# Side-chain swaps in a minibinder against a Treponema phosphoesterase

Target, a phosphoesterase from Treponema sp.: MPLRNPFTQNETLVFATTEALVELSEKEHSELLVISDSHGRSDILCSIVEEKGKDCDALFFCGDGIRDIAALVERACSSSRFSACVPPVLAFVQGNNDYENCPMVNPKHLSDPEAPCYMEVEIPQQIQINVSGMNVFMAHGHHHGVYGSIAPLCLDAANRGAKTVLFGHTHIAMKGVSNEVYAINPGSCAFPRGGQPPCFARVGITKGKDFPSCRFFRLSSEGSIPYEMIASPW

Starting minibinder: MKVKVDVLAFKLDEYGEPEEELDLPTEEVEAEEIYSYARKILKKIAKEWGVEVDVEDFETVNDIAFYLHKEHRIWVAIFKVN

Predicted structure:
Amino acid sequence: MPLRNPFTQNETLVFATTEALVELSEKEHSELLVISDSHGRSDILCSIVEEKGKDCDALFFCGDGIRDIAALVERACSSSRFSACVPPVLAFVQGNNDYENCPMVNPKHLSDPEAPCYMEVEIPQQIQINVSGMNVFMAHGHHHGVYGSIAPLCLDAANRGAKTVLFGHTHIAMKGVSNEVYAINPGSCAFPRGGQPPCFARVGITKGKDFPSCRFFRLSSEGSIPYEMIASPW
Amino acid sequence: MKVKVDVLAFKLDEYGEPEEELDLPTEEVEAEEIYSYARKILKKIAKEWGVEVDVEDFETVNDIAFYLHKEHRIWVAIFKVN
């Protein structure tokens, strides 16, 4: 079967084909898997992708675990079953603990021994993708003072024409609105703060709606369980 | 029916960074009482950092949390777990 994601980096530095990006922008409803701050726990990252990835149109990784993305790519190269779980669009950004480039296993080498065994992947500081007609901006948040306020991050996103911003850094699952931009932090899937369990989010975007849906999930021994926000300082 | 509630609470410095954190245990609350509990715990947390707030002056629990953050650098988030 053809790879659901061939791990080809496009001009926007996303792992997606041009066709996959066009499809994502035109879909009536898209489901995004949003994960962040794995900090070396590639096993946890991959477990979430195995559980939820087939049901999602994109994976957004908000930073601080690019080596865990590299491990994800390596696993996909060695397991067709796992590869089928990886969404056709995979976006990632640098966190404060990431480097601007990362060597990763080159999937082309599996079918062409003349291709290099490893590829050098450029890791952007920020990314913007259109999803079902909505511009989604992603940055880790370490340059935006996100503990104190989401307003600078949301203003940056608004100036770029985005209605949703995805971020990480704080290791706290949360959502809020500022400058008519919805900001979503999935928390840390590995090292949460403030007594939260390990978390991630699913973000739904429907063509023609002005706002995303956001559902948080906590990890448990029996899989992922809904985790609902009822009060926010933002 | 009972639900579990997590509360995260920080006092922020003048630069908006956490300088103090309350370690609050997960509590079980009747589902129909969750918002009255949220008002009560917001008032209690504010008082821990020297702020008296009349939680009945606010239309929603989000308004209270926003007020505490904006006016007093007290950052509180509340989650339903389950």

All structures and outcomes here are computed predictions, not measurements.

## Trial 1

The binder's last residue, Asn82, makes a backbone-to-backbone hydrogen bond with target Pro226. In which direction is p.Asn82Asp predicted to shift affinity?

Neither; affinity is likely unchanged, and the starting design remains the reference. Asp82 keeps the bond, presumably because it needs no particular side chain. New packing against Pro226, and between binder Glu21 and target Gly194, brings no clear gain.

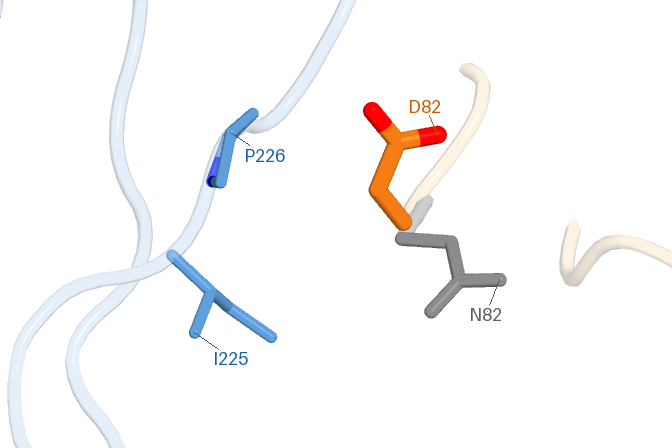
The p.Asn82Asp swap near target Ile225 and Pro226, with the old side chain gray, the new one orange and target residues blue. Only one of the repeated predictions is pictured each time, with dashes for its possible hydrogen bonds; the text follows the consensus of the predictions, so the two can differ.

## Trial 2

Binder Ile34, in helix 1, packs against target Ile230, while binder Val81, in strand 4, meets target Arg218 and Tyr227. Is a variant with p.Ile34Val and p.Val81Gln predicted to bind more strongly?

Yes, and it becomes the reference. Both positions keep their partners. Binder Tyr35 and Val61 now also reach Ile230, and binder Phe79 reaches target Phe216. The surfaces may fit more closely, but neither swap can be credited alone.

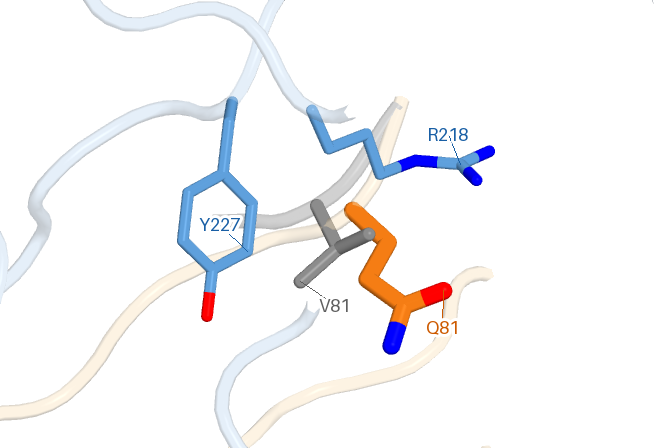
The p.Val81Gln swap with target Arg218 and Tyr227.

## Trial 3

Binder Asn62, in helix 2, hydrogen-bonds to the backbone of target Ser232. With p.Asn62Gln, is the binder expected to hold on as well as before?

Yes, and even better, so the swap is carried forward. Gln62 makes the same bond, while binder Trp75 loses contact with target Met174. The longer amide may reach Ser232 more comfortably, though the contacts do not explain the gain.

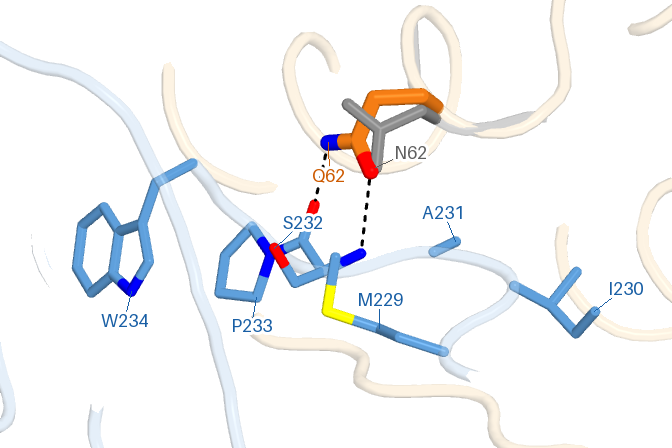
The p.Asn62Gln swap beside the target stretch from Met229 to Trp234.

## Trial 4

In strand 4, binder Trp75 hydrogen-bonds to the backbone of target Tyr147 and packs against Ile172, Pro233 and Trp234. Binder Phe79 contacts target Ala173, Phe216, Tyr227, Glu228 and Met229. What happens to predicted affinity with p.Trp75Tyr and p.Phe79Gln?

It falls sharply, and the reference stands. Tyr75 packs against Tyr147 but loses the hydrogen bond and Trp234. Gln79 hydrogen-bonds to target Gln196 and Tyr227 but leaves Ala173, Phe216 and Glu228. Lost aromatic packing is a plausible cause, though this trial cannot separate the swaps.

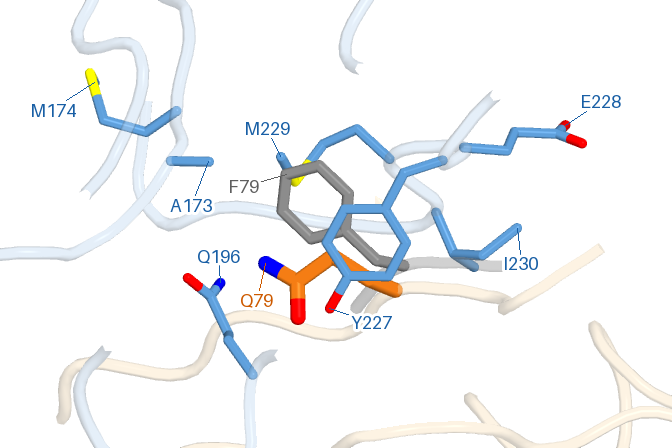
The p.Phe79Gln swap among target residues including Ala173, Gln196, Tyr227 and Met229.

## Trial 5

Binder Leu8, in strand 1, rests against target Ile172 and Gly194. Which way is p.Leu8Val predicted to move affinity?

Upward, and the variant becomes the reference. Val8 touches target Gly194 and Gln196. Valine favors strands, and its shorter side chain may fit this target loop better.

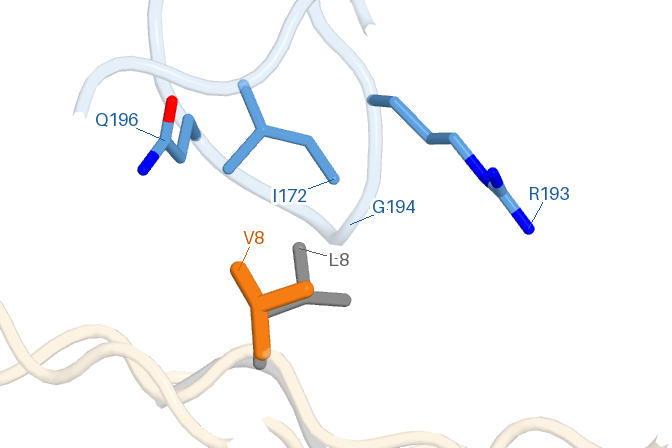
The p.Leu8Val swap with target Ile172, Arg193, Gly194 and Gln196.

## Trial 6

Binder Trp75 hydrogen-bonds to the backbone of target Tyr147 and lies against Ile172 and Pro233. Does p.Trp75Phe give a stronger predicted binder?

No, it binds about as well in the model and is not kept. Phe75 cannot make the hydrogen bond, but it packs against target Tyr147, Ile172, Met174 and Pro233. That nonpolar contact may make up for the lost bond.

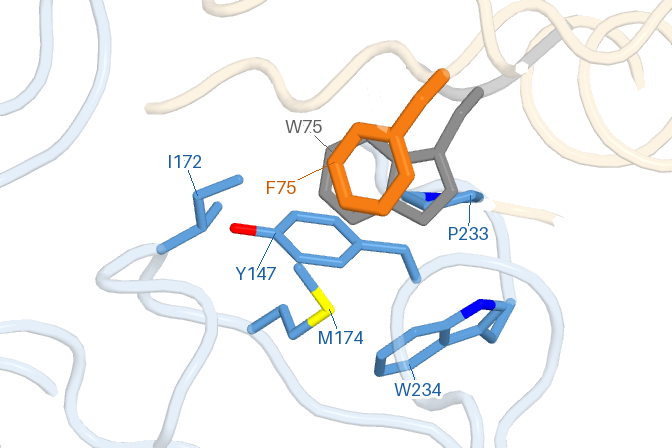
The p.Trp75Phe swap among target Tyr147, Ile172, Met174, Pro233 and Trp234.

## Trial 7

Binder Val61, in helix 2, only grazes target Ile230 and Ala231. Is the p.Val61Pro variant expected to grip the target as well as the reference does?

No, it is predicted to hold far less well and is dropped. No reliable binding arrangement emerges, so its contacts are unknown. Proline lacks a backbone NH and restricts backbone shape, so it may distort the helix that carries binder Gln62 and His69.

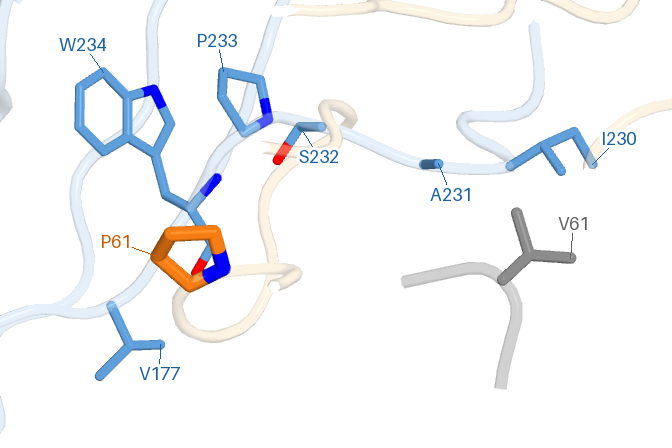
The p.Val61Pro variant laid onto the earlier design's pose, near target Ile230, Ala231 and Ser232.

## Trial 8

Binder Phe66, also in helix 2, brushes target Ser232, Pro233 and Trp234. How does predicted affinity respond to p.Phe66Ser?

It holds steady, and the reference keeps Phe66. Ser66 touches the same residues just as lightly. The ring apparently contributes little at this edge of the interface.

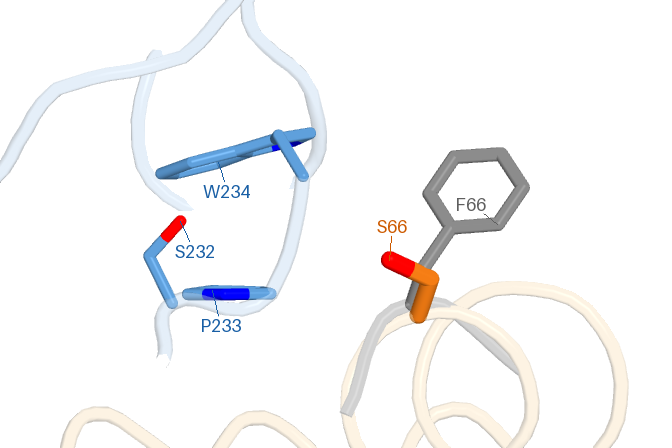
The p.Phe66Ser swap with target Ser232, Pro233 and Trp234.

## Trial 9

Binder Phe79 sits among target Ala173, Phe216, Tyr227, Glu228 and Met229. In which direction is p.Phe79Gln alone predicted to shift affinity?

Steeply downward, so Phe79 stays. Gln79 hydrogen-bonds to target Gln196 and the Ala173 backbone and still touches Tyr227 through Met229, but it loses Phe216. Polar bonds seem a poor substitute for a ring in this largely nonpolar pocket. This swap could by itself account for the drop in trial 4.

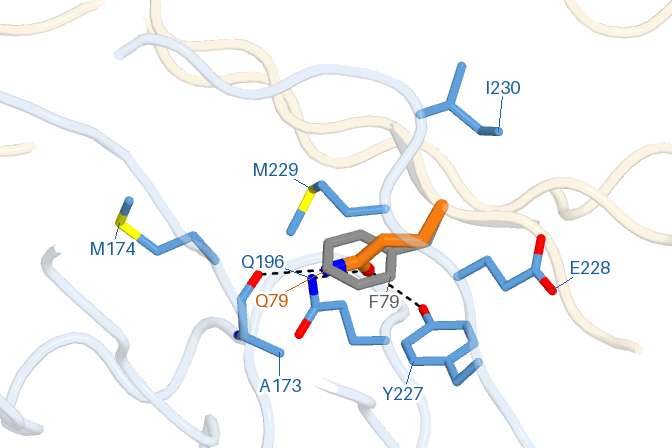
The p.Phe79Gln swap with target residues including Ala173, Gln196, Tyr227 and Met229.

## Trial 10

Binder Val8 touches target Gly194 and Gln196, and binder Phe79 fills the pocket by target Phe216 and Tyr227. Do p.Val8Asn and p.Phe79Ile together make a stronger predicted binder?

No, a much weaker one, and both are discarded. Asn8 touches only target Ile172, and Ile79 only Tyr227. Binder Asp6 and Gln81 lose Tyr227, and binder Asn82 loses its packing on target Pro226. Isoleucine may be too small for the pocket, but Asn8 could share the blame.

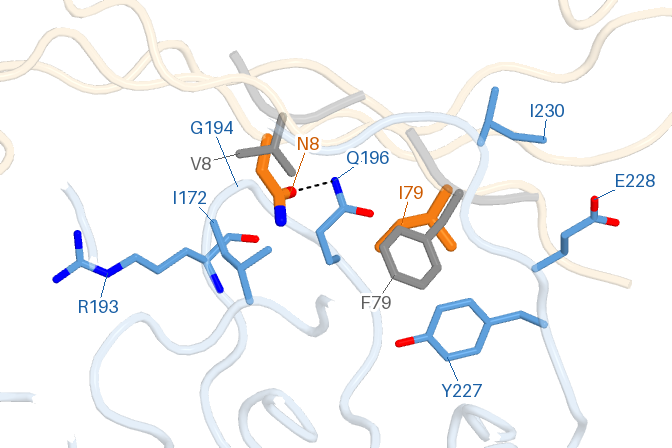
The p.Phe79Ile and p.Val8Asn swaps with target residues including Ile172, Gly194, Gln196 and Tyr227.

## Trial 11

Binder Ala77, in strand 4, makes only faint contact with target Ala231 and Ser232. Is the hold on the target expected to survive p.Ala77Val?

Yes, and it is predicted to improve, making this the reference. Val77 packs against target Ser232 and Pro233. Its two extra methyl groups probably fill space that alanine leaves empty, and its branched shape suits a strand.

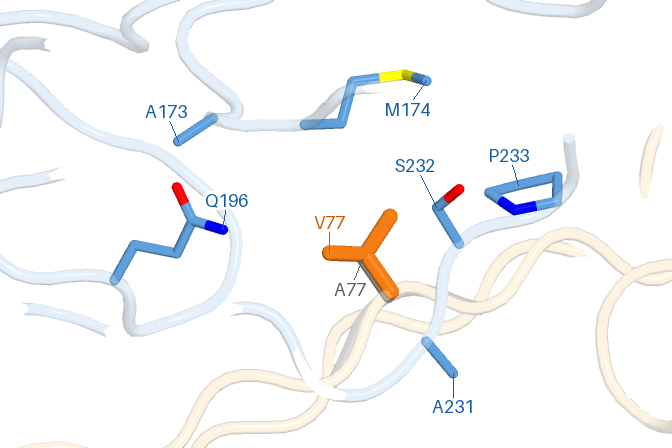
The p.Ala77Val swap near target Ala231, Ser232 and Pro233.

## Trial 12

Binder Ile78, in strand 4, packs against target Ile230 and Ala231 and pairs with both through backbone hydrogen bonds. What does p.Ile78Asn do to predicted affinity?

Affinity falls steeply in the model, and Ile78 stays. The variant cannot be placed on the target with confidence. Asparagine is polar and less suited to strands, so it may undermine both the packing and the backbone pairing.

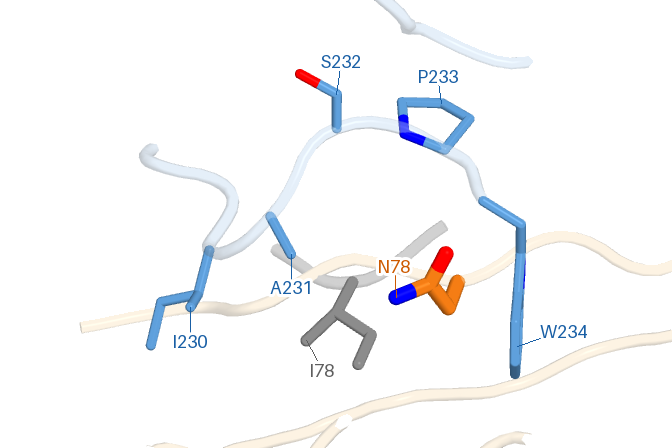
The p.Ile78Asn swap beside the target stretch from Ile230 to Trp234.

## Trial 13

Binder Leu12, in strand 1, lies against target Gly148. Which way should p.Leu12Val move computed affinity?

Neither way, and the reference is unchanged. Val12 still touches Gly148, and binder Trp75 gains contact with target Trp234. Either nonpolar side chain seems enough to cover this glycine.

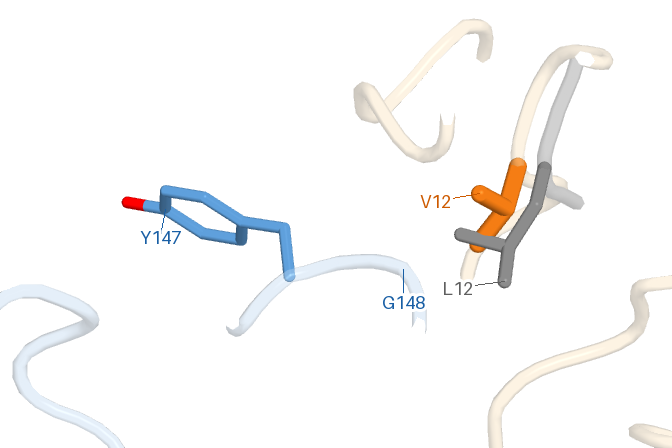
The p.Leu12Val swap with target Tyr147 and Gly148.

## Trial 14

Binder Trp75 still bonds to the backbone of target Tyr147 and contacts Ile172 and Pro233. Is the p.Trp75Met variant predicted to be a stronger binder?

No, about the same, so Trp75 stays. Met75 packs against target Met174 and Pro233, giving up the hydrogen bond and Ile172. Together with trial 6, this suggests that nonpolar bulk suffices here, without the bond or even a ring.

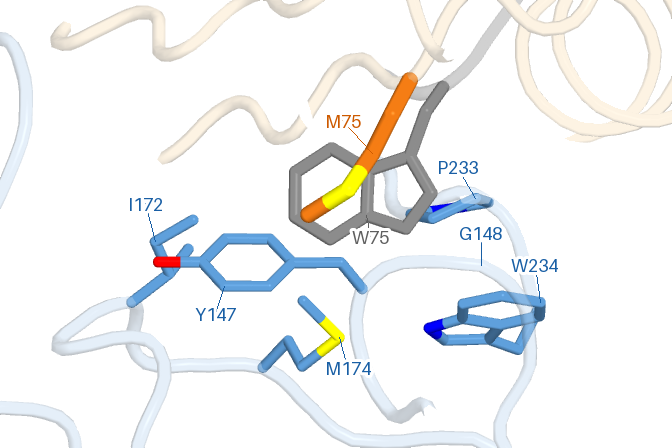
The p.Trp75Met swap among target residues including Tyr147, Ile172, Met174 and Pro233.

## Trial 15

Binder His69, in helix 2, hydrogen-bonds to the backbone of target Gly148 and packs against Pro233 and Trp234. With p.His69Phe, is the modelled hold as good as before?

Yes, about as good, and the reference keeps His69. Phe69 touches all three residues without the hydrogen bond, while binder Phe66 loses Trp234. Ring packing may offset the missing bond.

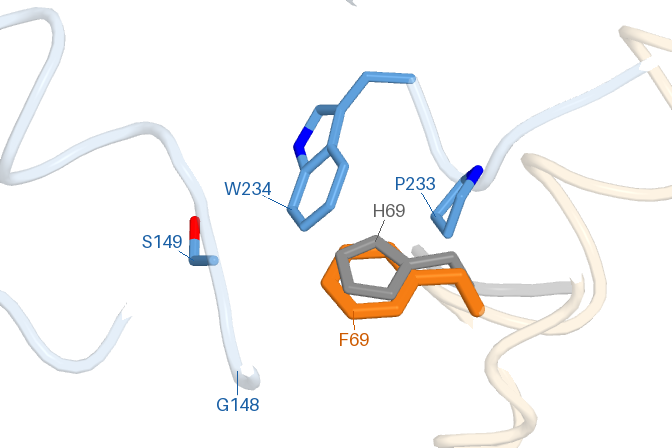
The p.His69Phe swap with target Gly148, Ser149, Pro233 and Trp234.

## Trial 16

Binder Val7, in strand 1, skims target Gly194, and binder Lys40, in helix 1, has no lasting target contact. What becomes of predicted affinity with p.Val7Thr and p.Lys40Glu?

It stays level, and neither swap is kept. Thr7 skims Gly194 as valine does, and Glu40 has no steady partner. Both positions probably lie too far out to matter much.

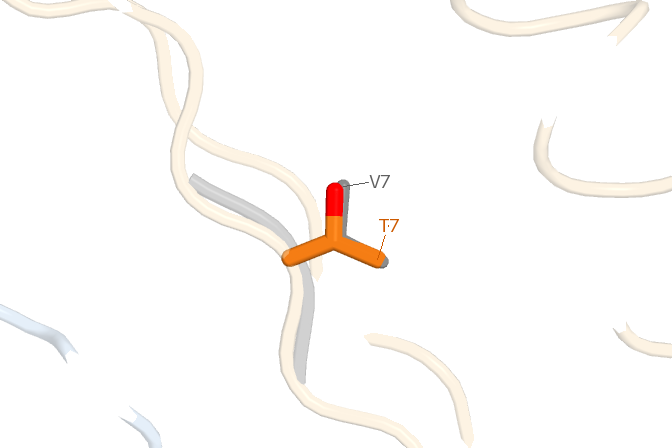
The p.Val7Thr swap, with no target residue close enough to be drawn.

## The final design and what the target favors

The best design is the reference from trial 11, carrying p.Leu8Val, p.Ile34Val, p.Asn62Gln, p.Ala77Val and p.Val81Gln. It is predicted to bind far better than the start, with a confidently modelled interface.

Final sequence: MKVKVDVVAFKLDEYGEPEEELDLPTEEVEAEEVYSYARKILKKIAKEWGVEVDVEDFETVQDIAFYLHKEHRIWVVIFKQN

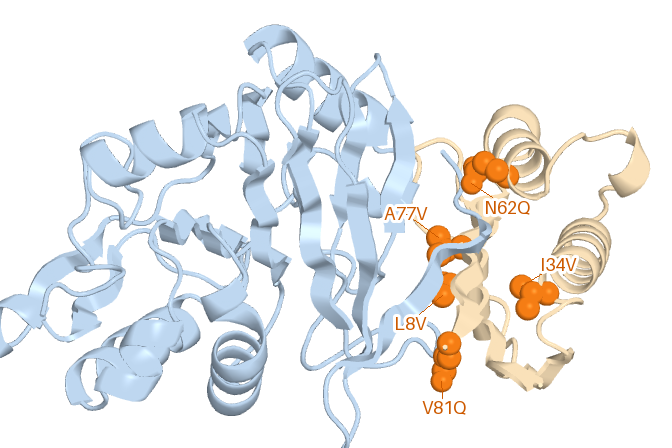
The whole final complex, with the target pale blue, the binder pale orange and side chains that differ from the start as orange spheres.

The predictions favor an interface built on binder strand 4, whose residues 78 and 80, followed by loop residue 82, pair with the target backbone between Pro226 and Ala231. Along it, they favor valine over alanine at 77, isoleucine at 78 against target Ile230, and phenylalanine at 79 in the pocket by target Phe216, Tyr227 and Met229.

Elsewhere in the binder, they favor valine at 8 and glutamine at 62, with Val34 and Gln81 supported only as a pair. Position 75 accepts tryptophan, phenylalanine or methionine, 69 takes either ring tried, and 12, 66 and 82 tolerate their swaps. Binder Asp6, Phe10, Glu21 and Lys80 contact target Tyr227, Ile172, Arg193 and Glu228, respectively, but remain untested.

The predictions argue against proline at binder position 61, polar amides at 78 or 79, and the pairing of Asn8 with Ile79. At the center of this interface, they favor keeping nonpolar packing over trading it for new hydrogen bonds.